Antibody Fv variants against a HigA family antidote

Target, the addiction module HigA family antidote from Pseudomonadota: MSNSLIIKTITEDTTMMHSYPHPGEILKETVFTPLHLSVTDAAERLSMSRVALSRVLNGKAGISPDLALRLEKAGVSTARFWINLQANYDLWLARQHEQPSVRPLQATAA

Starting Fv, numbered sequentially along each chain: VH: QVQLVQSGAEVKKPGASVKVSCKAFGYDFDGYGIHWVRQAPGQGLEWVGWILPEVPYTNYAQKFQGRVTMTRDTSISTAYMELSRLRSDDTAVYYCAREDMEYGKLDIWGQGTMVTVSS VL: DIQMTQSPSSVSASVGDRVTIACRASESIVSYLNWYQQRPGKAPQLLIYAASTLQSGVPSRFSGSGSGTDFTLTINSLQPEDFATYYCQQSRIYPWTFGGGTKLEIK

Co-folded model of the target and the binder:
């Protein structure tokens, strides 16, 4: 499966896929794959290294605000869309572990 | 007002296909997920899958993979679910619901579309 | 897939009673647990998300608690409009799954 979202080398069968796909995988599946874009050519058009773009598309790095702006300039949705997608993924990932006890910074409004 | 309005009830024969529409009002359609959940008569709720309209991106429950297609038309803020090769156990009310894209909560639901599959 | 087990499957109660509904996940869902109310013939409506956060517009007599695998919906001082079926739902892992439902009937 060349485009698989599921890696089973460390996970059991019942944990088939993450609830929140990585934004880079969304970018790959919805833009790169349908347009048959080479990573090398696309990286040049987006003014970034091939390695940096490859890491994003393989879910190893997030979509930075700079990349989001370049995607918008390149006609691929809006920067706000990509930033929001990444922020939601980052929050999902952070919520996979328990946070320590936290005390309020301000009194509850009445 | 924020709401989802679905197409009307359908009666189909086994082997046919059905396409249910879900039109969004009062919010930025492209920014939220649309999930499809069905309920057979007298039964509980079953998740069918979802679409993220902006791109689009879809994910389907394995049970429906190969028979369901979720699409959208962003120009009219409408999502669609098409279910093919219908069988009698597909008889259910099909709901669309909006997801907040953060907590995975379904905070706005359509009124439901009854799909009856009988010979 | 994460199985969601609700108990009880039905409960009879009177207006003014306090009712507790349990939901258990087959593996940890952290706090990705939502509660819905479904009145007969109507679509479900969101009551509680993130295990314990009340959705806007939901009366304060509803509350949720728990994390990990064990969750509880509590309804204090039942009102006539609360007689409905209640579902828990996990949103941590696809496919999203619902509990079997708890039908709350008037005694």
């Amino acid at each position: 499966m060349s485009n698989s979202l599921i890696i089973k080398t460390i996970t059991e069968d019942t944990t088939m896929m993450h609830s929140y796909p990585h934004p880079g995988e969304i970018l790959k599946e919805t833009v790169f794959t349908p347009l048959h874009l080479s990573v090398t050519d696309a990286a040049e058009r987006l003014s970034m290294s091939r390695v940096a773009l490859s890491r994003v598309l393989n879910g190893k790095a997030g979509i930075s605000p700079d990349l989001a702006l370049r995607l918008e300039k390149a006609g691929v949705s809006t920067a706000r869309f990509w930033i929001n997608l990444q922020a939601n993924y980052d929050l999902w990932l952070a919520r996979q572990h328990e946070q320590p006890s936290v005390r309020p910074l301000q009194a509850t409004a009445a | 007002q924020v709401q989802l309005v679905q197409s009307g009830a359908e009666v189909k024969k086994p082997g046919a296909s059905v396409k249910v529409s879900c039109k969004a009002f009062g919010y930025d359609f492209d920014g939220y997920g649309i999930h499809w959940v069905r309920q057979a008569p007298g039964q509980g709720l079953e998740w069918v899958g979802w679409i993220l309209p902006e791109v689009p991106y879809t994910n389907y429950a394995q049970k429906f993979q190969g028979r369901v297609t979720m699409t959208r038309d962003t120009s009219i803020s409408t999502a669609y679910m098409e279910l093919s090769r219908l069988r009698s156990d597909d008889t259910a009310v099909y709901y669309c619901a909006r997801e907040d894209m953060e907590y995975g909560k379904l905070d706005i639901w359509g009124q439901g579309t009854m799909v009856t599959v009988s010979s | 897939d994460i199985q969601m087990t609700q108990s009880p499957s039905s409960v009879s109660a009177s207006v003014g009673d306090r009712v507790t509904i349990a939901c258990r996940a087959s593996e940890s869902i952290v706090s990705y647990l939502n509660w819905y109310q479904q009145r007969p013939g109507k679509a479900p409506q969101l009551l509680i998300y993130a295990a314990s956060t009340l959705q806007s517009g939901v009366p304060s007599r509803f509350s949720g608690s728990g994390s990990g695998t064990d969750f509880t919906l509590t309804i204090n001082s039942l009102q006539p409009e609360d007689f409905a079926t209640y579902y828990c739902q996990q949103s941590r892992i696809y496919p999203w799954t619902f509990g079997g439902g708890t039908k709350l009937e008037i005694k």

All structures and effects on binding were computed rather than measured, and they may be mistaken.

Variant 1. VH Glu102Arg in CDR-H3, with VL Trp96Phe in CDR-L3, left predicted binding about unchanged. The glutamate's salt bridge to target Arg95 gave way to glancing contacts, and the tryptophan's hydrogen bond to target Ser19 disappeared. Neither bond seemed essential, and the start remained the best design so far.

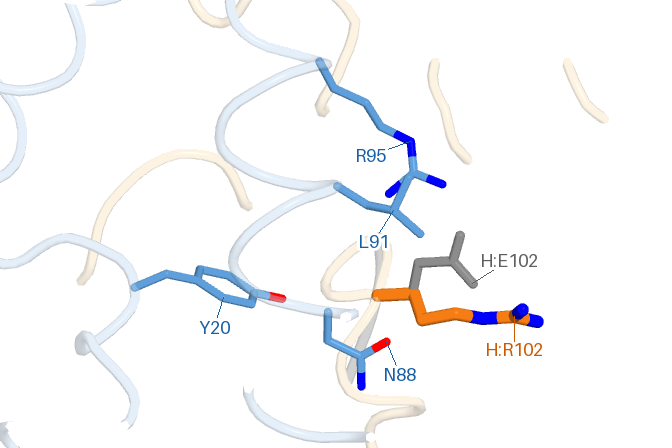
VH Glu102Arg, with the old side chain gray, the new one orange, and target Tyr20, Asn88, Leu91 and Arg95 blue. Each close-up shows one of several predicted models, with close polar atoms joined by dashes; the discussion ignores those that don't recur across predictions.

Variant 2. VH Glu102Gln was neither favored nor disfavored by the calculation. Backbone hydrogen bonds to target Tyr20 and Arg95 replaced the salt bridge, again suggesting that the negative charge was dispensable.

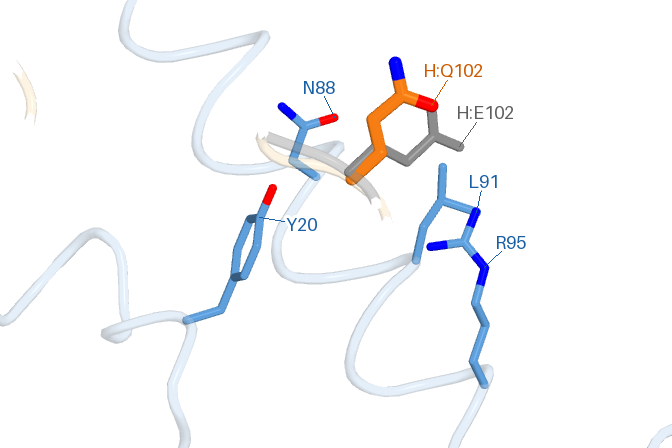
VH Glu102Gln with target Tyr20, Asn88, Leu91 and Arg95.

Variant 3. With VH Met101Gln in CDR-H3, predicted binding stayed much the same. The methionine's backbone had hydrogen-bonded to target Tyr20 and Asn88, whereas glutamine bonded only to Asn88. VH Val55 also lost contact with target Ile26, at no evident net cost.

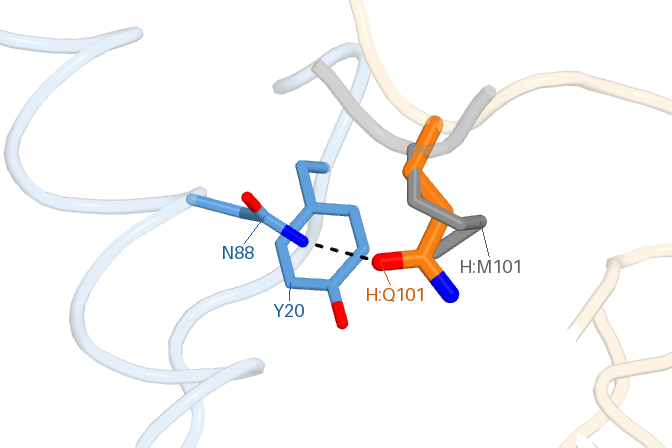
VH Met101Gln beside target Tyr20 and Asn88.

Variant 4. VH Glu54Leu in CDR-H2 and VL Tyr32His in CDR-L1 made a far poorer predicted binder. The glutamate had hydrogen-bonded to target Ser77 and lain against Phe81, while the tyrosine had rested on target Trp92 and Arg95. No reliable complex emerged, so the loss of a polar bond and the smaller ring were only possible causes.

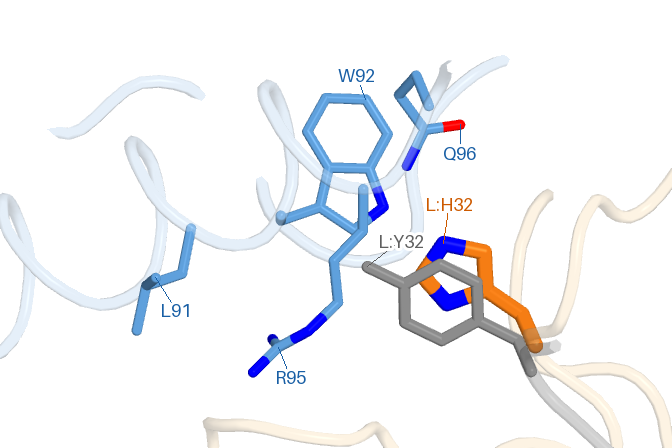
VL Tyr32His with target Leu91, Trp92, Arg95 and Gln96.

Variant 5. The calculation strongly disfavored VH Tyr103Gln in CDR-H3 combined with VL Val30His in CDR-L1. The original residues had leaned on target Arg95 and Gln96, respectively. More polar replacements may have packed less well, but the binding geometry was uncertain and neither edit was tested alone.

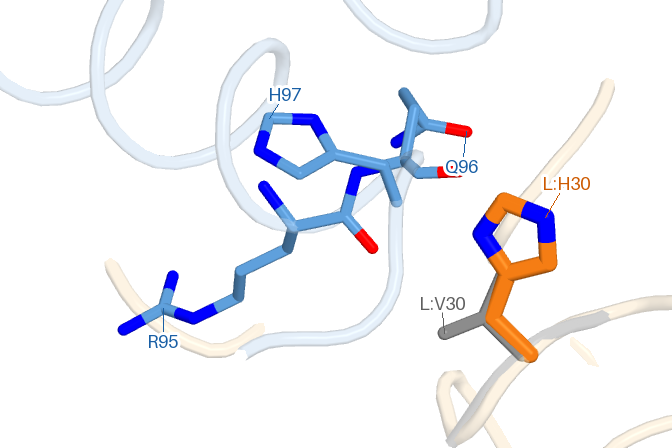
VL Val30His, overlaid on the earlier design's pose, with target Arg95, Gln96 and His97.

Variant 6. VH Val55Glu in CDR-H2 greatly reduced predicted binding. Valine had nestled among target Ile26, Thr30, Phe81 and Trp82. The variant could not be placed with confidence, but burying a carboxylate in this largely nonpolar patch would probably have been costly.

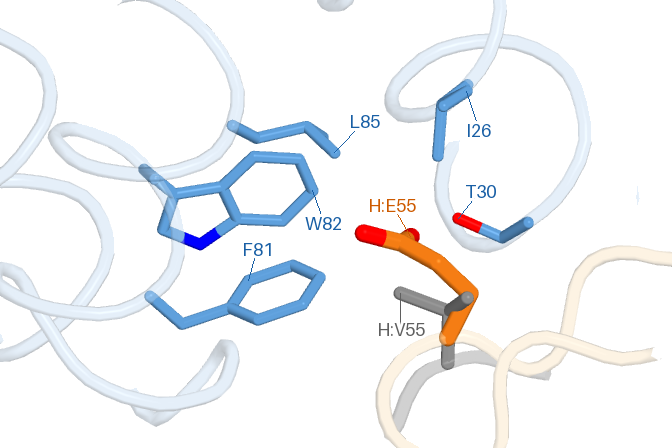
VH Val55Glu, overlaid on the earlier design's pose, with target Ile26, Thr30, Phe81 and Trp82.

Variant 7. VL Tyr32Arg gave a much poorer predicted binder. Tyrosine had covered target Trp92 and Arg95 and hydrogen-bonded to the Trp92 backbone. Trading its ring for a positive charge near target Arg95 was a plausible penalty, though there was no dependable model to show it.

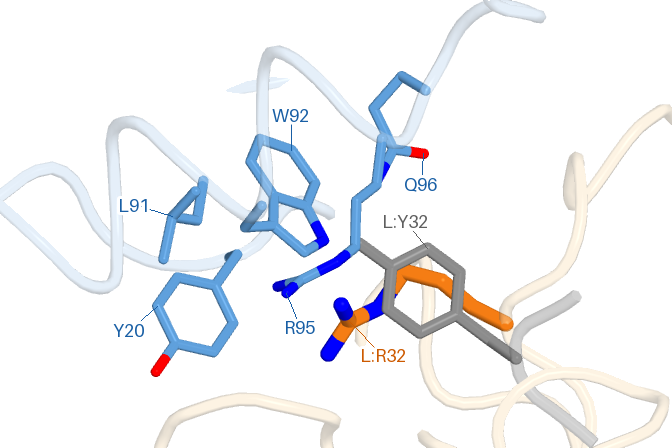
VL Tyr32Arg with target Tyr20, Trp92, Arg95 and Gln96.

Variant 8. Predicted binding was reduced by VH Tyr103Met together with VL Ser91Tyr in CDR-L3. The first edit removed a ring from target Arg95, and the second added bulk where the binder's backbone had bonded to target Ser19. Either could have mattered, and the new contacts remained uncertain.

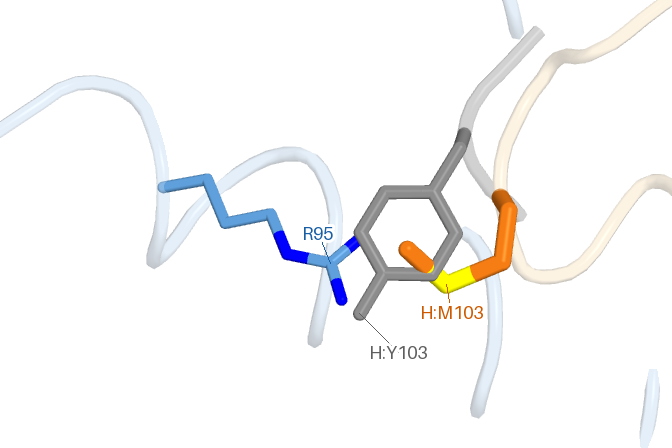
VH Tyr103Met beside target Arg95.

Variant 9. VL Tyr32Phe greatly improved predicted binding, and this variant replaced the start as the best design so far. Phenylalanine gave up the hydrogen bond to the target Trp92 backbone, kept the packing against Trp92 and Arg95, and added Gln96. The site appeared to suit a nonpolar ring, perhaps because the hydroxyl's bond had not repaid the cost of removing it from water.

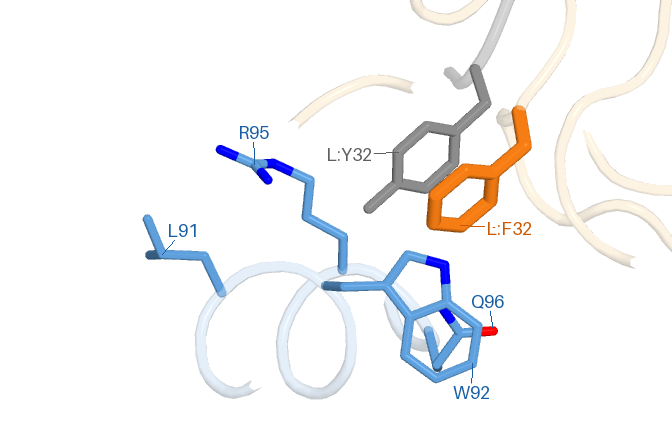
VL Tyr32Phe with target Leu91, Trp92, Arg95 and Gln96.

Variant 10. VH Leu52Met in CDR-H2 made little difference to predicted binding and was not kept. Leucine had packed against target Phe81, and the longer methionine also reached Ile26 and Leu85. VL Tyr94 meanwhile lost its packing with target His18, which may have offset the wider contact.

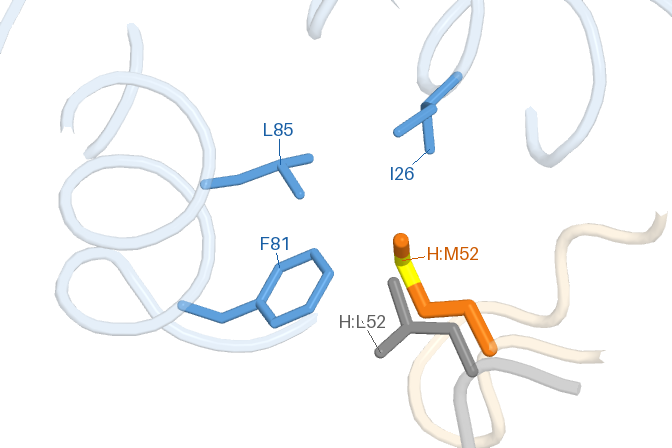
VH Leu52Met among target Ile26, Phe81 and Leu85.

Variant 11. VL Ile93Ser and VL Trp96Phe, both in CDR-L3, were heavily disfavored by the calculation. Isoleucine had grazed target Met16 through Ser19, but serine brushed only His18 and Ser19. Phenylalanine lost the tryptophan's faint contact with target Ser19. Such small changes did not readily explain the drop, although the tolerance of VL Trp96Phe in variant 1 cast more suspicion on the serine.

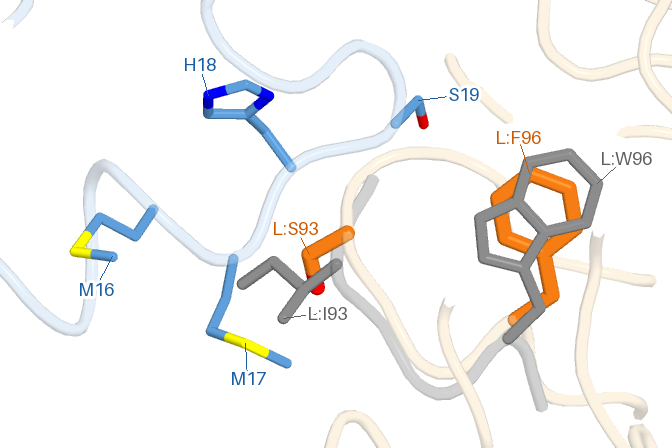
VL Ile93Ser and VL Trp96Phe with target Met16, Met17, His18 and Ser19.

Variant 12. VH Tyr57Pro in CDR-H2 plus VL Phe32Pro sharply reduced predicted binding. One ring had lain against target Pro21, Ile26 and Thr30, the other against target Trp92, Arg95 and Gln96. The prolines removed both and may have distorted the loops, but the modelled complex was too uncertain to tell.

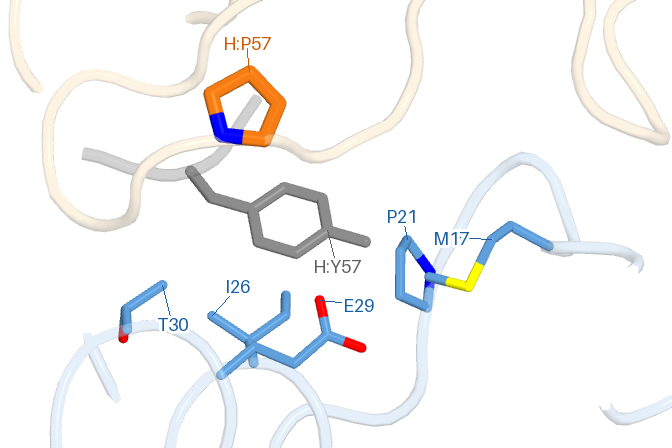
VH Tyr57Pro, overlaid on the earlier design's pose, with target Pro21, Ile26 and Thr30.

Variant 13. Pairing VH Leu52Phe with VL Ser91Leu produced a far poorer predicted binder. Both positions kept their contacts, with target Phe81 and Ser19 respectively. However, packing was lost between VH Glu54 and target Ser77, VH Val55 and target Trp82, and VH Tyr57 and target Thr30. Extra bulk at either site may have unseated CDR-H2.

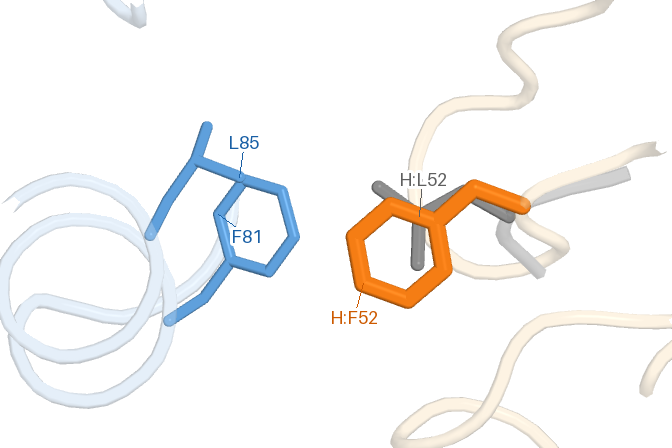
VH Leu52Phe beside target Phe81 and Leu85.

Variant 14. VH Leu52Ile with VL Ile93Leu was favored by the calculation, and both edits joined the best design so far. VH Ile52 stayed against target Phe81, while VL Leu93 turned a marginal contact with target Met17 into packing. The binder shifted: framework residue VL Ile2 also met target Met17, the VL Arg92 backbone bonded to target Trp92, and VH Glu102 lost its salt bridge. Better burial of the methionine may have helped, but the edits' effects could not be separated.

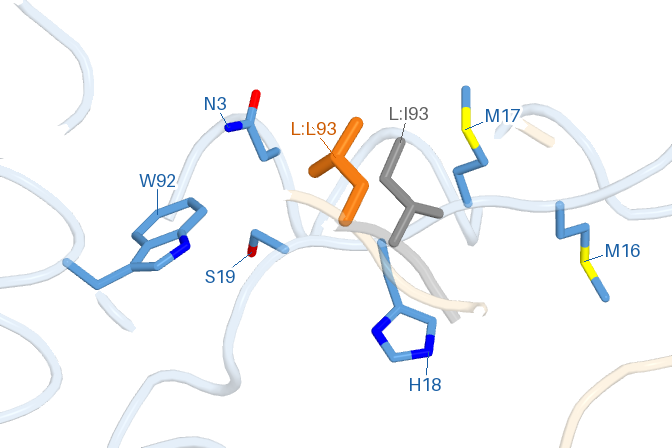
VL Ile93Leu with target Met16, Met17, His18, Ser19 and Trp92.

Variant 15. Predicted binding was much reduced with VL Val30Trp and VL Phe32Tyr. Tryptophan kept valine's contact with target Gln96, bonded to its backbone and reached His97. Tyrosine regained its bond to target Trp92 but no longer packed against Gln96. Elsewhere, VL Arg92 lost its bond to target Trp92, while VH Glu102 and VH Tyr103 gained polar links to target Arg95. Given variant 9, the restored hydroxyl probably contributed to the drop.

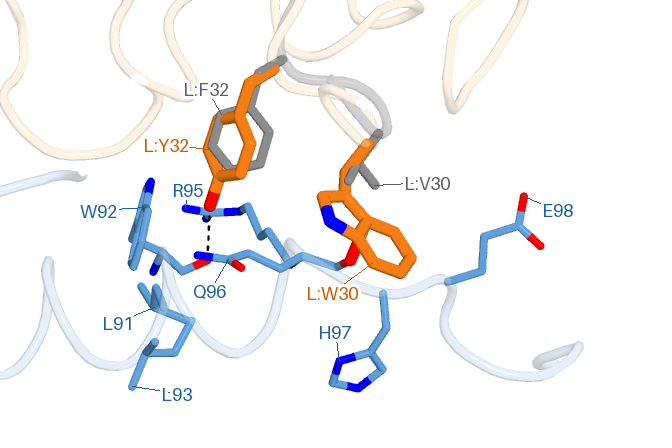
VL Val30Trp and VL Phe32Tyr with target Trp92, Arg95, Gln96 and His97.

Variant 16. VH Val55Trp was strongly disfavored by the calculation. Tryptophan retained target Thr30 and Phe81 but exchanged Ile26 and Trp82 for Val31, Val76 and Ser77, as though too large for valine's niche. VH Glu54, VH Met101 and VL Phe32 each lost a contact too, suggesting a disturbance across the interface.

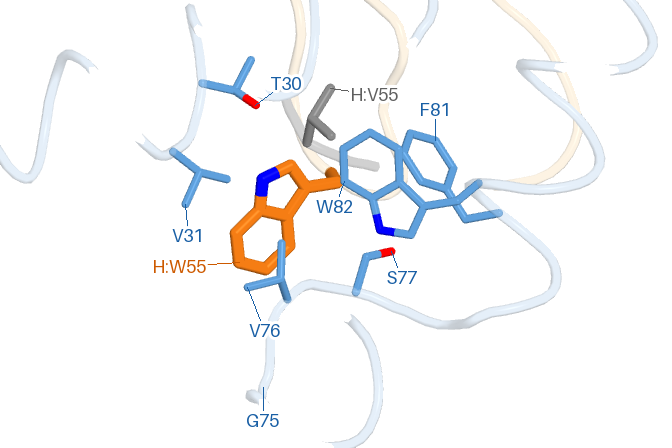
VH Val55Trp among target Thr30, Val31, Val76, Ser77, Phe81 and Trp82.

Variant 17. VH Asp30Leu in CDR-H1 and VH Gly104Ile in CDR-H3 gave a better predicted binder, and both were kept. VH position 30 had no lasting target contact before or after. Isoleucine reached target Tyr20 and Trp92, which glycine had not, although VH Met101 lost both backbone hydrogen bonds and VH Val55 parted from target Ile26. Filling space beside two aromatic rings was the likelier benefit, but no variant isolated it.

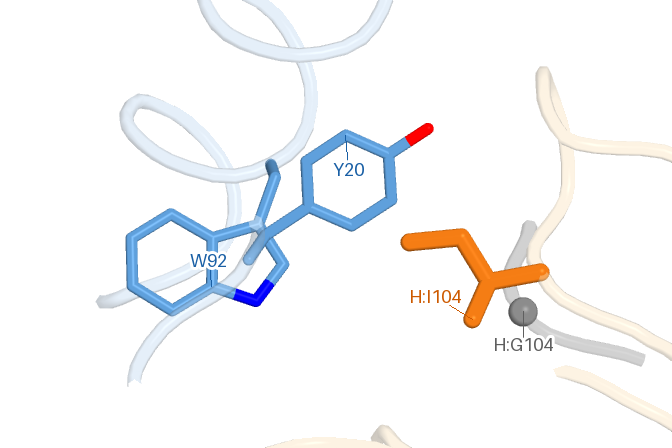
VH Gly104Ile beside target Tyr20 and Trp92.

Variant 17 was the best overall and a far better predicted binder than the start. It carried VH Asp30Leu, Leu52Ile and Gly104Ile, with VL Tyr32Phe and Ile93Leu, and its interface was modelled with confidence.

Final Fv: VH: QVQLVQSGAEVKKPGASVKVSCKAFGYDFLGYGIHWVRQAPGQGLEWVGWIIPEVPYTNYAQKFQGRVTMTRDTSISTAYMELSRLRSDDTAVYYCAREDMEYIKLDIWGQGTMVTVSS VL: DIQMTQSPSSVSASVGDRVTIACRASESIVSFLNWYQQRPGKAPQLLIYAASTLQSGVPSRFSGSGSGTDFTLTINSLQPEDFATYYCQQSRLYPWTFGGGTKLEIK

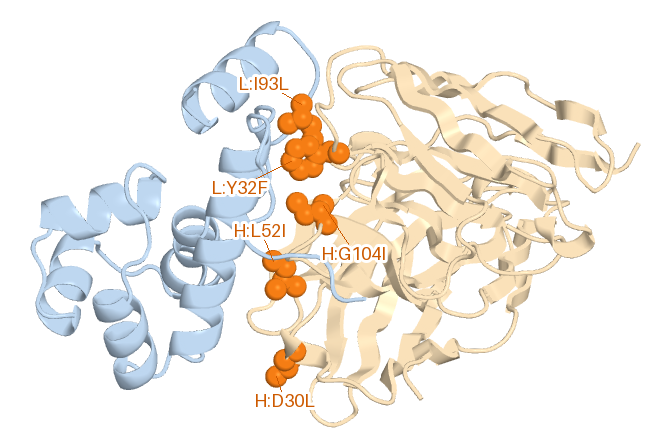
The final complex, with the target pale blue, the binder pale orange and side chains that differ from the start as orange spheres.

Overall, the predictions favored well-fitted nonpolar side chains over additional polar bonds. The clearest preference was for phenylalanine at VL 32, against target Trp92, Arg95 and Gln96. Around target Phe81, they favored a small hydrophobic residue at VH 55 and a medium aliphatic one at VH 52, flanked by VH Glu54 bonding to target Ser77 and the VH Tyr57 ring on target Pro21, Ile26 and Thr30. Paired edits also supported leucine at VL 93, against target Met17, and isoleucine at VH 104, against target Tyr20 and Trp92. The salt bridge from VH 102 appeared optional.

The calculation disfavored a negative charge or a large ring at VH 55, and arginine or tyrosine at VL 32. With less certainty, because the edits came in pairs, it also argued against bulk at VL 91, serine at VL 93, replacing VH Tyr103, and putting prolines in place of interface rings.